# Side-chain swaps in a minibinder for a Mesorhizobium GGDEF protein

The target is a GGDEF domain-containing protein from an unclassified Mesorhizobium.

Target sequence: MNRRALNSLYGERVFGPFMSVAMFDLDHFKRTNDIYGHPVGDRVLCRFAAVIKKYDRVGVDAFRLGGEEFALVMSRMTEDKAYDLASRIGVAFGTEVVPTPRGPLRSSVSGGIGFGKEDGSSLDEVLAEADRALYAAKNAGRNRVLVLDGKADGPALRSA

Starting binder sequence: MKLVELEDSNGRVYPAQMFRLKSGPYWVLYKRGDRYILAELRPDGSTEFFIKLTKEQFEEIKAEFAAEEAAQQ

Here is the predicted structure of the unmutated complex.
């Protein structure tokens, strides 16, 4: 399913505390295409899609948002369970090996999760939270799934 | 790794470990009560992108950041 399908199915939904979205971005995908060529890059994408499909079940809908970006809407699932599911997808993909003429290729994926709030959240709010966490995952070393802390007001550097 | 101090709007001080990764932002890792936090440290000294970590993630990320920072030298 694509971005249009995501908006059609969930664009009007109110996300409570048991609904969440994981956003995934394949690590170094442009580099993979540059080094190994687009047919290998396509195989890497297919491997990630296959990993997600293994976890496709009631209350889990997967969407491809862009060339290397995927979203997973998780319903009727606690924050801990949603985190565990998204983390297992990342680990499972990290063990995949794609054969290539240049030798075996192993890739990884970074993820971020946004959670619906007690008062309710829009899809756009949950996606924004997931995207912020994904940004942190990519910039904090990649190959990990992260979540935002719920506090908005943070401390500042004290000493010079 | 550099040790720094963060201060919140209530004046509470949090010791933190600061890391600079290759062309990326500065990161700080700190504990706030029972919460383990990763945040981006902006040039003006403010923090953003407050990431909640498990204790295991906190220790793992701290070790990875230290290794990456050392490799940049």
């Amino acid at each position: 399913m694509n971005r249009r399908a995501l908006n059609s199915l969930y664009g009007e939904r109110v996300f409570g505390p048991f609904m969440s979205v994981a956003m995934f971005d394949l690590d170094h995908f442009k580099r993979t295409n540059d080094i190994y060529g687009h047919p290998v890059g396509d195989r890497v994408l297919c491997r990630f899609a296959a990993v997600i499909k293994k976890y496709d079940r009631v209350g889990v809908d997967a969407f491809r948002l862009g060339g290397e970006e995927f979203a997973l809407v998780m319903s009727r699932m606690t924050e801990d369970k949603a985190y565990d599911l998204a983390s297992r997808i990342g680990v499972a993909f990290g063990t995949e090996v794609v054969p290539t003429p240049r030798g075996p290729l192993r890739s990884s994926v970074s993820g971020g999760i946004g959670f619906g709030k007690e008062d309710g959240s829009s899809l756009d709010e949950v996606l924004a939270e997931a995207d912020r966490a994904l940004y942190a995952a990519k910039n904090a070393g990649r190959n990990r799934v992260l979540v935002l802390d719920g506090k908005a007001d943070g401390p500042a550097l004290r000493s010079a | 790794m550099k040790l720094v101090e963060l201060e919140d709007s209530n004046g509470r001080v949090y010791p933190a470990q600061m890391f600079r990764l290759k062309s990326g932002p500065y990161w700080v890792l700190y504990k706030r009560g029972d919460r383990y936090i990763l945040a981006e440290l902006r040039p003006d000294g403010s923090t953003e992108f407050f990431i909640k970590l498990t204790k295991e993630q906190f220790e793992e990320i701290k070790a990875e950041f230290a290794a990456e920072e050392a490799a940049q030298q």

All structures here are computed, and every change in binding is a prediction rather than a measurement.

## F50Q

The binder's strand residue F50 makes a backbone hydrogen bond with the target's D149 and rests against A152 and G154. What happens when glutamine replaces it?

The swap is predicted to boost binding greatly, and this candidate becomes the parent sequence. Q50 keeps the D149 bond and the G154 contact but leaves A152. Elsewhere, the binder's T47 gains a backbone-to-backbone bond with target P155, and its R35 settles against D149. A flexible polar side chain may suit this loop better than a rigid ring.

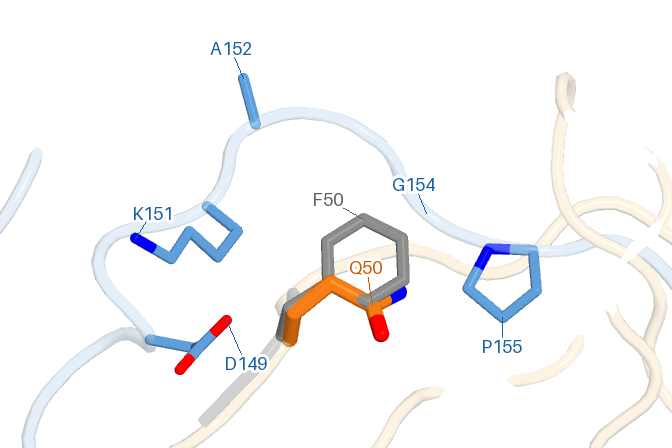
F50Q is shown with the old side chain in gray, the new one in orange, and target residues D149, K151, A152, G154 and P155 in blue. The close-ups each come from a single predicted structure, whose polar contacts are dashed; a bond that most other predictions lack is treated as absent in the text.

## S9K

S9, in a binder loop, hydrogen-bonds to the target's D153. How does lysine compare?

Predicted binding is about the same, so the parent sequence stays. K9 lies against D153 in a salt bridge, while the binder's T47 loses its backbone-to-backbone bond with P155. Trading one polar link for another seems to gain little here.

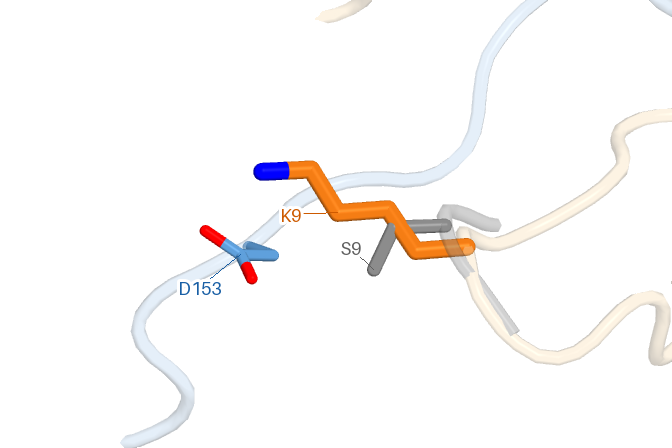
S9K is shown beside the target's D153.

## Q50Y

The binder's Q50 bonds to target D149 through its backbone and touches G154. What does tyrosine do here?

This candidate comes out behind in the prediction, and Q50 is retained. Y50 keeps those contacts and reaches A152, as phenylalanine did. The binder's R32 now touches D153 but loses its hydrogen bond to that residue's backbone. Both aromatic residues trail glutamine, suggesting that a ring fits this loop poorly despite the added contact.

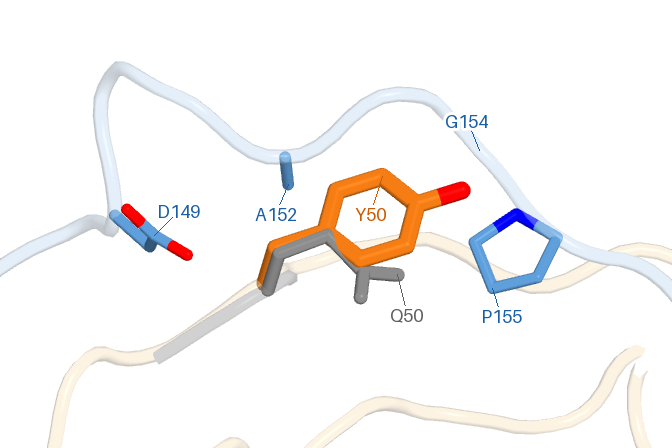
Q50Y is shown with target residues D149, A152, G154 and P155.

## Q57S

From the binder's helix, Q57 hydrogen-bonds to the target's Y83 and to the backbone of V145. What follows from a swap to serine?

Serine is expected to hurt binding and is not kept. S57 has no lasting contact with the target. It can form hydrogen bonds, but is probably too short to span the gap that glutamine bridges.

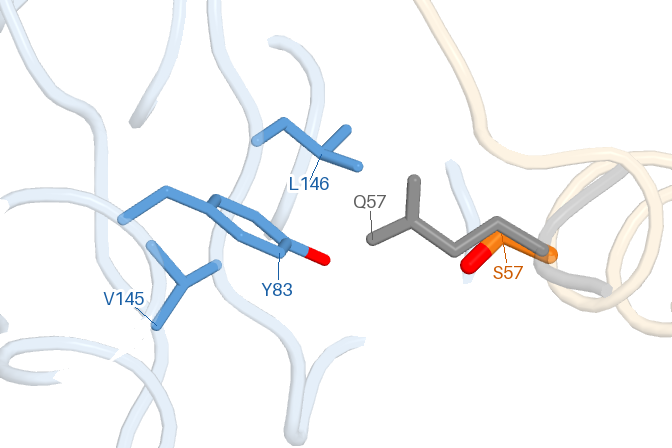
Q57S is shown with target residues Y83, V145 and L146.

## R32E

The binder's strand residue R32 hydrogen-bonds to the backbone of target D153. How does reversing its charge play out?

By the model, the candidate is less likely to bind, so R32 stays. E32 forms a salt bridge with the target's K151, but the D153 bond disappears. The binder's R35 also loses close packing with D149, and its F65 leaves A140. Glutamate cannot donate arginine's hydrogen bond, and its charge may be unwelcome near D149 and D153.

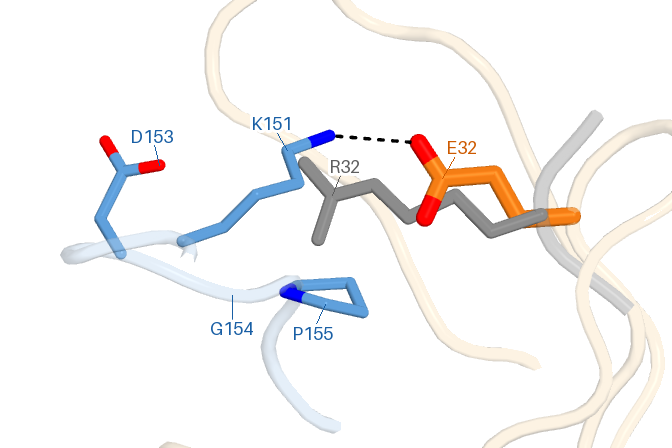
R32E is shown with target residues K151, D153, G154 and P155.

## E7R, R35H and K52E

The binder's E7 has a backbone bond with target A156 and a salt bridge with R158. Its R35 touches K151 and forms a salt bridge with D149, while its K52 bonds to the V147 backbone and lies against V147 and D149. What comes of swapping all three?

Together they are predicted to impair binding severely, and all are dropped. The model cannot place the binder reliably, so the new contacts are unknown. Arginine could repel R158, glutamate could repel D149, and mostly neutral histidine is a poor salt-bridge partner, but no single swap can be blamed.

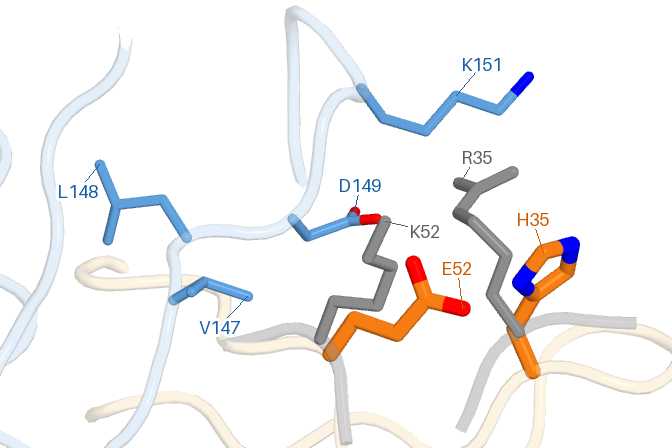
K52E and R35H are shown with target residues V147, L148, D149 and K151.

## Y14F

Y14, on a binder strand, rests against the target's P155. What is the effect of removing its hydroxyl?

The prediction hardly moves, and the parent sequence is unchanged. F14 still meets P155, suggesting that the ring is enough for this contact. In the surrounding shuffle, the binder's T47 gains packing with P155, D8 loses it, and E7 separates from R158.

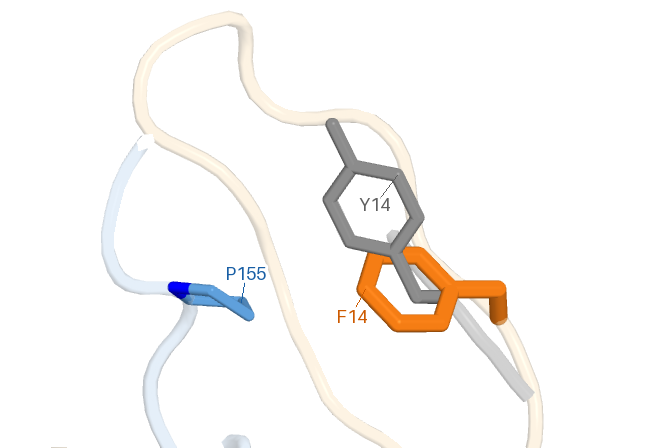
Y14F is shown beside the target's P155.

## I61E

I61, in the binder's helix, leans on the target's R144. How does glutamate fare next to that arginine?

It is predicted to diminish binding sharply, so I61 remains. No dependable arrangement of the complex emerges. Although opposite charges look appealing, isoleucine probably supplies nonpolar packing, against the target or within the binder, that a carboxylate cannot replace.

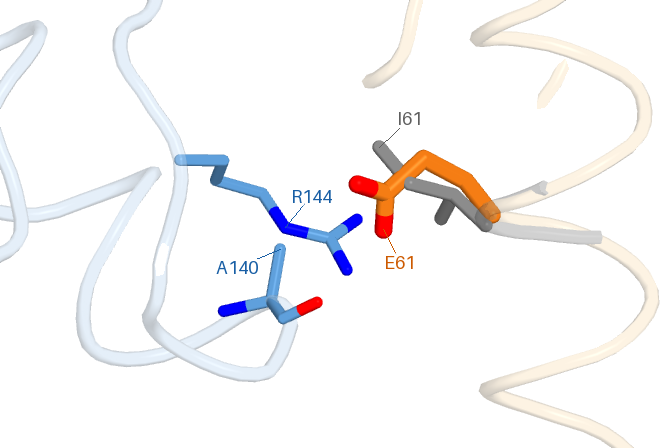
I61E is shown laid onto the earlier design's pose, with target residues A140 and R144.

## L6V, D8H and K52R

The binder's L6 lies along target P155, A156 and L157, and its D8 touches P155. K52 bonds to the V147 backbone and contacts V147 and D149. Where does this combination land?

It falls behind the parent sequence in the prediction and is set aside. H8 hydrogen-bonds to D153 and lies along D153 to P155, and R52 keeps lysine's contacts while adding a salt bridge with target E79. V6, however, reaches only P155, and the binder's R32 loses its D153 bond. These losses may outweigh the gains, though the swaps cannot be judged separately.

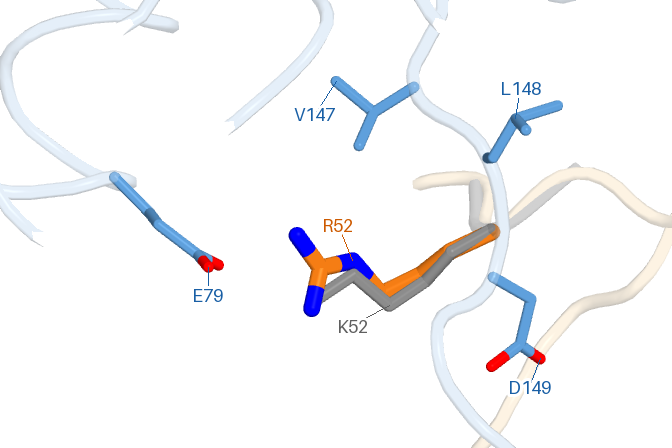
K52R is shown with target residues E79, V147, L148 and D149.

## S9K, Q17L and I37L

The binder's S9 hydrogen-bonds to target D153, its Q17 has no regular partner on the target, and its I37 touches D149. What do these swaps do together?

They are predicted to improve binding, and all three enter the parent sequence. L37 still touches D149, while neither K9 nor L17 holds a contact with the target. Elsewhere, the binder's L21 reaches N139 and F65 reaches G141, but Y14 leaves P155 and R35 loses packing with D149. The contacts offer no clear explanation. S9K alone made little difference, which hints at the leucines without singling out either.

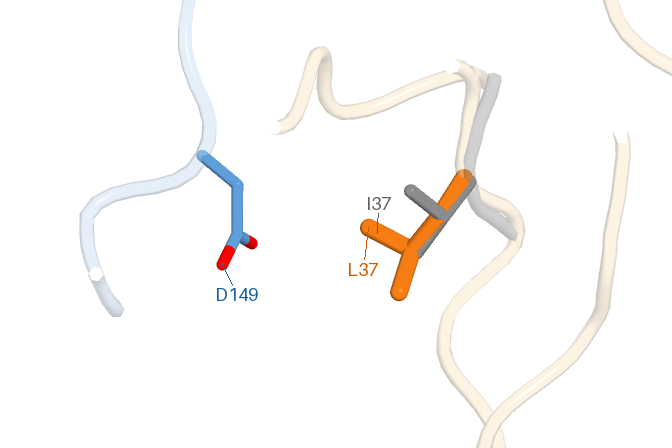
I37L is shown beside the target's D149.

## L38E

The binder's strand residue L38 only grazes the target's A136, A140 and L146. What happens with glutamate in its place?

The candidate is far less likely to bind, by the model, and is discarded. Its position on the target becomes uncertain. A charge would probably be costly to bury among these nonpolar residues, so even a light contact can demand particular chemistry.

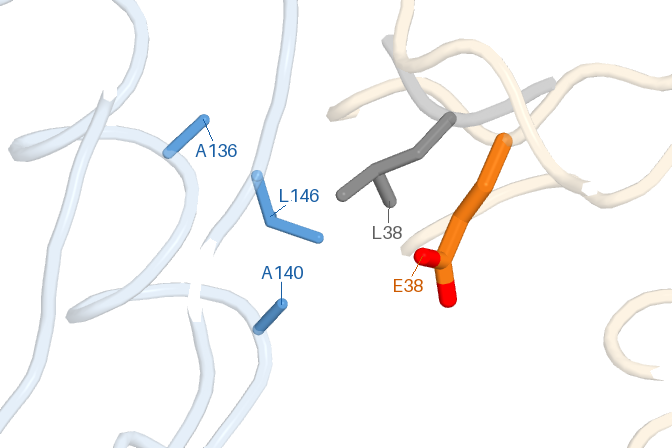
L38E is shown with target residues A136, A140 and L146.

## L6Y, E7M and F49Y

The binder's L6 contacts target P155 to L157, and its E7 has a backbone bond with A156 and a salt bridge with R158. F49 sits against R132 and L148. How does this trio of swaps compare?

The set is expected to hurt binding, and none is kept. Y49 retains its contacts and adds a hydrogen bond to R132. Y6 touches only P155, while M7 keeps the A156 bond and R158 contact without the salt bridge. A looser hold on the target's tail is a plausible cause, but each swap's share is unknown.

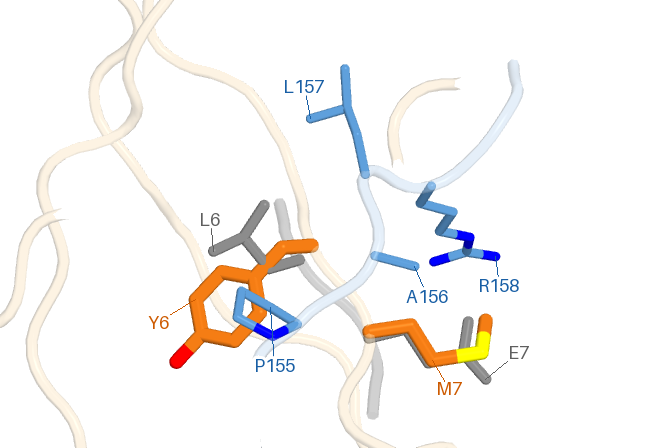
L6Y and E7M are shown with target residues P155, A156, L157 and R158.

## L38W

The binder's L38 makes only glancing contact with target A136, A140 and L146. What does the much larger tryptophan do?

It is predicted to diminish binding, so leucine stays. W38 presses against A136, N139 and A140 and hydrogen-bonds to the A136 backbone. Meanwhile, the binder's I61 loses R144 and its F65 loses G141. The bulky ring may nudge the binder's helix away. Along with the glutamate result, this suggests a site for a medium-sized nonpolar residue.

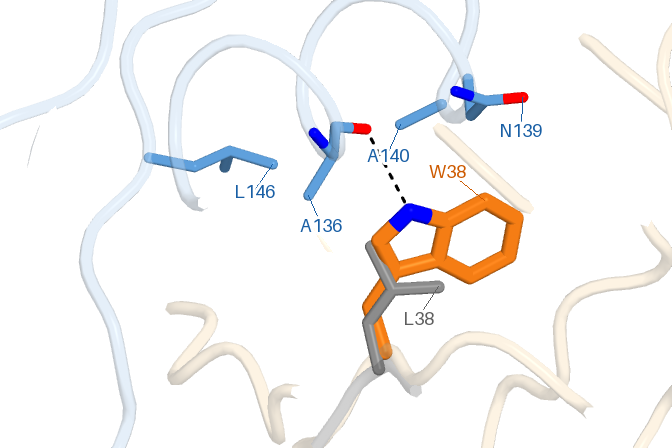
L38W is shown with target residues A136, N139, A140 and L146.

## P25A

P25, on a binder strand, brushes the target's Y135 and N139. What changes with alanine?

Alanine is expected to help binding and joins the parent sequence. A25 itself only skims Y135, but the binder's E40 now touches and hydrogen-bonds to Y135, and its W27 gains contact with A140. The binder's L6 loses A156, and F65 loses G141. The benefit may be indirect, with the removal of proline's constraint letting nearby residues settle against the target's helix.

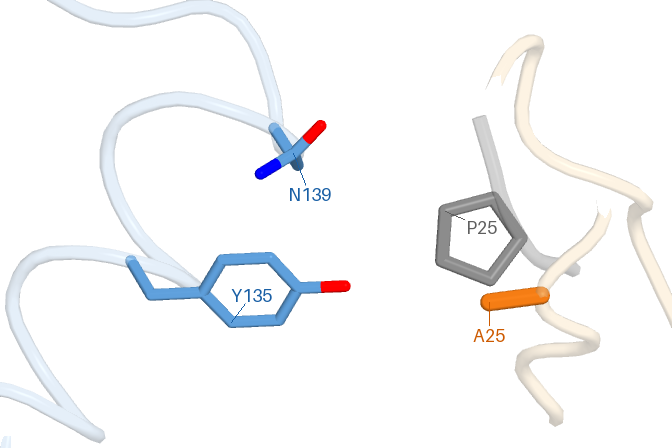
P25A is shown with target residues Y135 and N139.

## E7A, G45K and I61D

The binder's E7 bonds to the backbone of target A156 and forms a salt bridge with R158. Its loop residue G45 has a backbone bond with L157, and its I61 now rests on A140. What is the joint effect of these swaps?

The candidate comes out far behind in the prediction and is not adopted. A7 and K45 keep the backbone bonds, and K45 adds contact with L157, but A7 cannot form the salt bridge. D61 trades A140 for a salt bridge with R144. The earlier I61E result makes this acidic residue a suspect, though the other swaps may contribute.

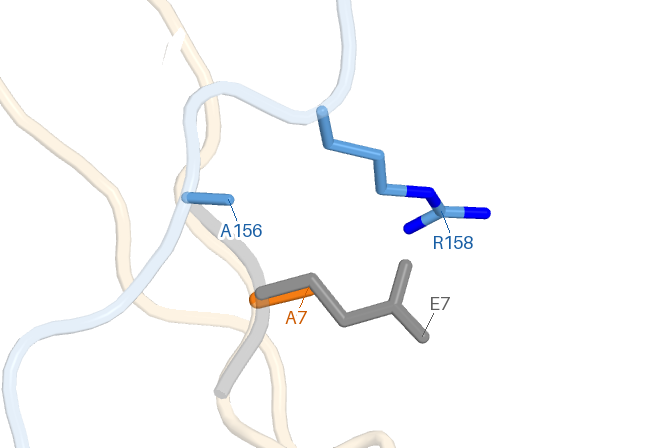
E7A is shown with target residues A156 and R158.

## R35I

The binder's R35 forms salt bridges with target D149 and D153, while touching the like-charged K151. How does isoleucine perform here?

The swap is predicted to impair binding, and R35 is retained. I35 makes no persistent contact with the target. The binder's R32 also shifts to D149, giving up its hydrogen bond and salt bridge with D153. Arginine's attraction to the aspartates apparently outweighs any repulsion from K151.

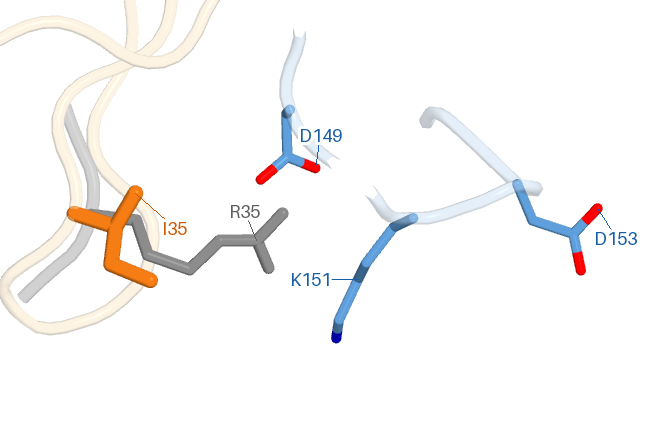
R35I is shown with target residues D149, K151 and D153.

## The resulting binder

The best design carries S9K, Q17L, P25A, I37L and F50Q. It is predicted to bind far better than the starting binder, and its interface is modelled with confidence.

Final binder sequence: MKLVELEDKNGRVYPALMFRLKSGAYWVLYKRGDRYLLAELRPDGSTEFQIKLTKEQFEEIKAEFAAEEAAQQ

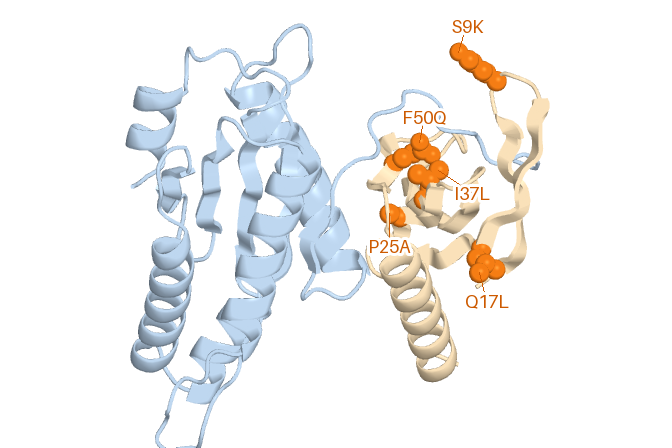
The whole final complex is shown with the target in pale blue, the binder in pale orange, and side chains that differ from the start as orange spheres.

## What this target wants from a binder

The modelled interface rests on backbone pairing with the target's C-terminal stretch: binder K52 with V147, Q50 with D149, T47 with P155, G45 with L157, E7 with A156 and E5 with R158. Along this stretch, the predictions favor glutamine over an aromatic ring at binder position 50, and arginines at 32 and 35 facing the target's aspartates. Leucine at 6 and glutamate at 7 also appear useful, though they were changed only in combinations.

Facing the target's helix and neighboring strand, the binder's W27, F49 and I51 supply nonpolar contact, while E48 and E64 pair with R132 and R144. The predictions favor moderately sized hydrophobic residues at 38 and 61, glutamine's reach at 57, and alanine over proline at 25. Positions 9 and 14 tolerate the swaps tried.

The predictions argue against acidic residues at 32, 38 or 61, tryptophan at 38, and isoleucine at 35. Several candidates gain a salt bridge or hydrogen bond yet fall behind in predicted binding, so each new contact has to be weighed against what it displaces.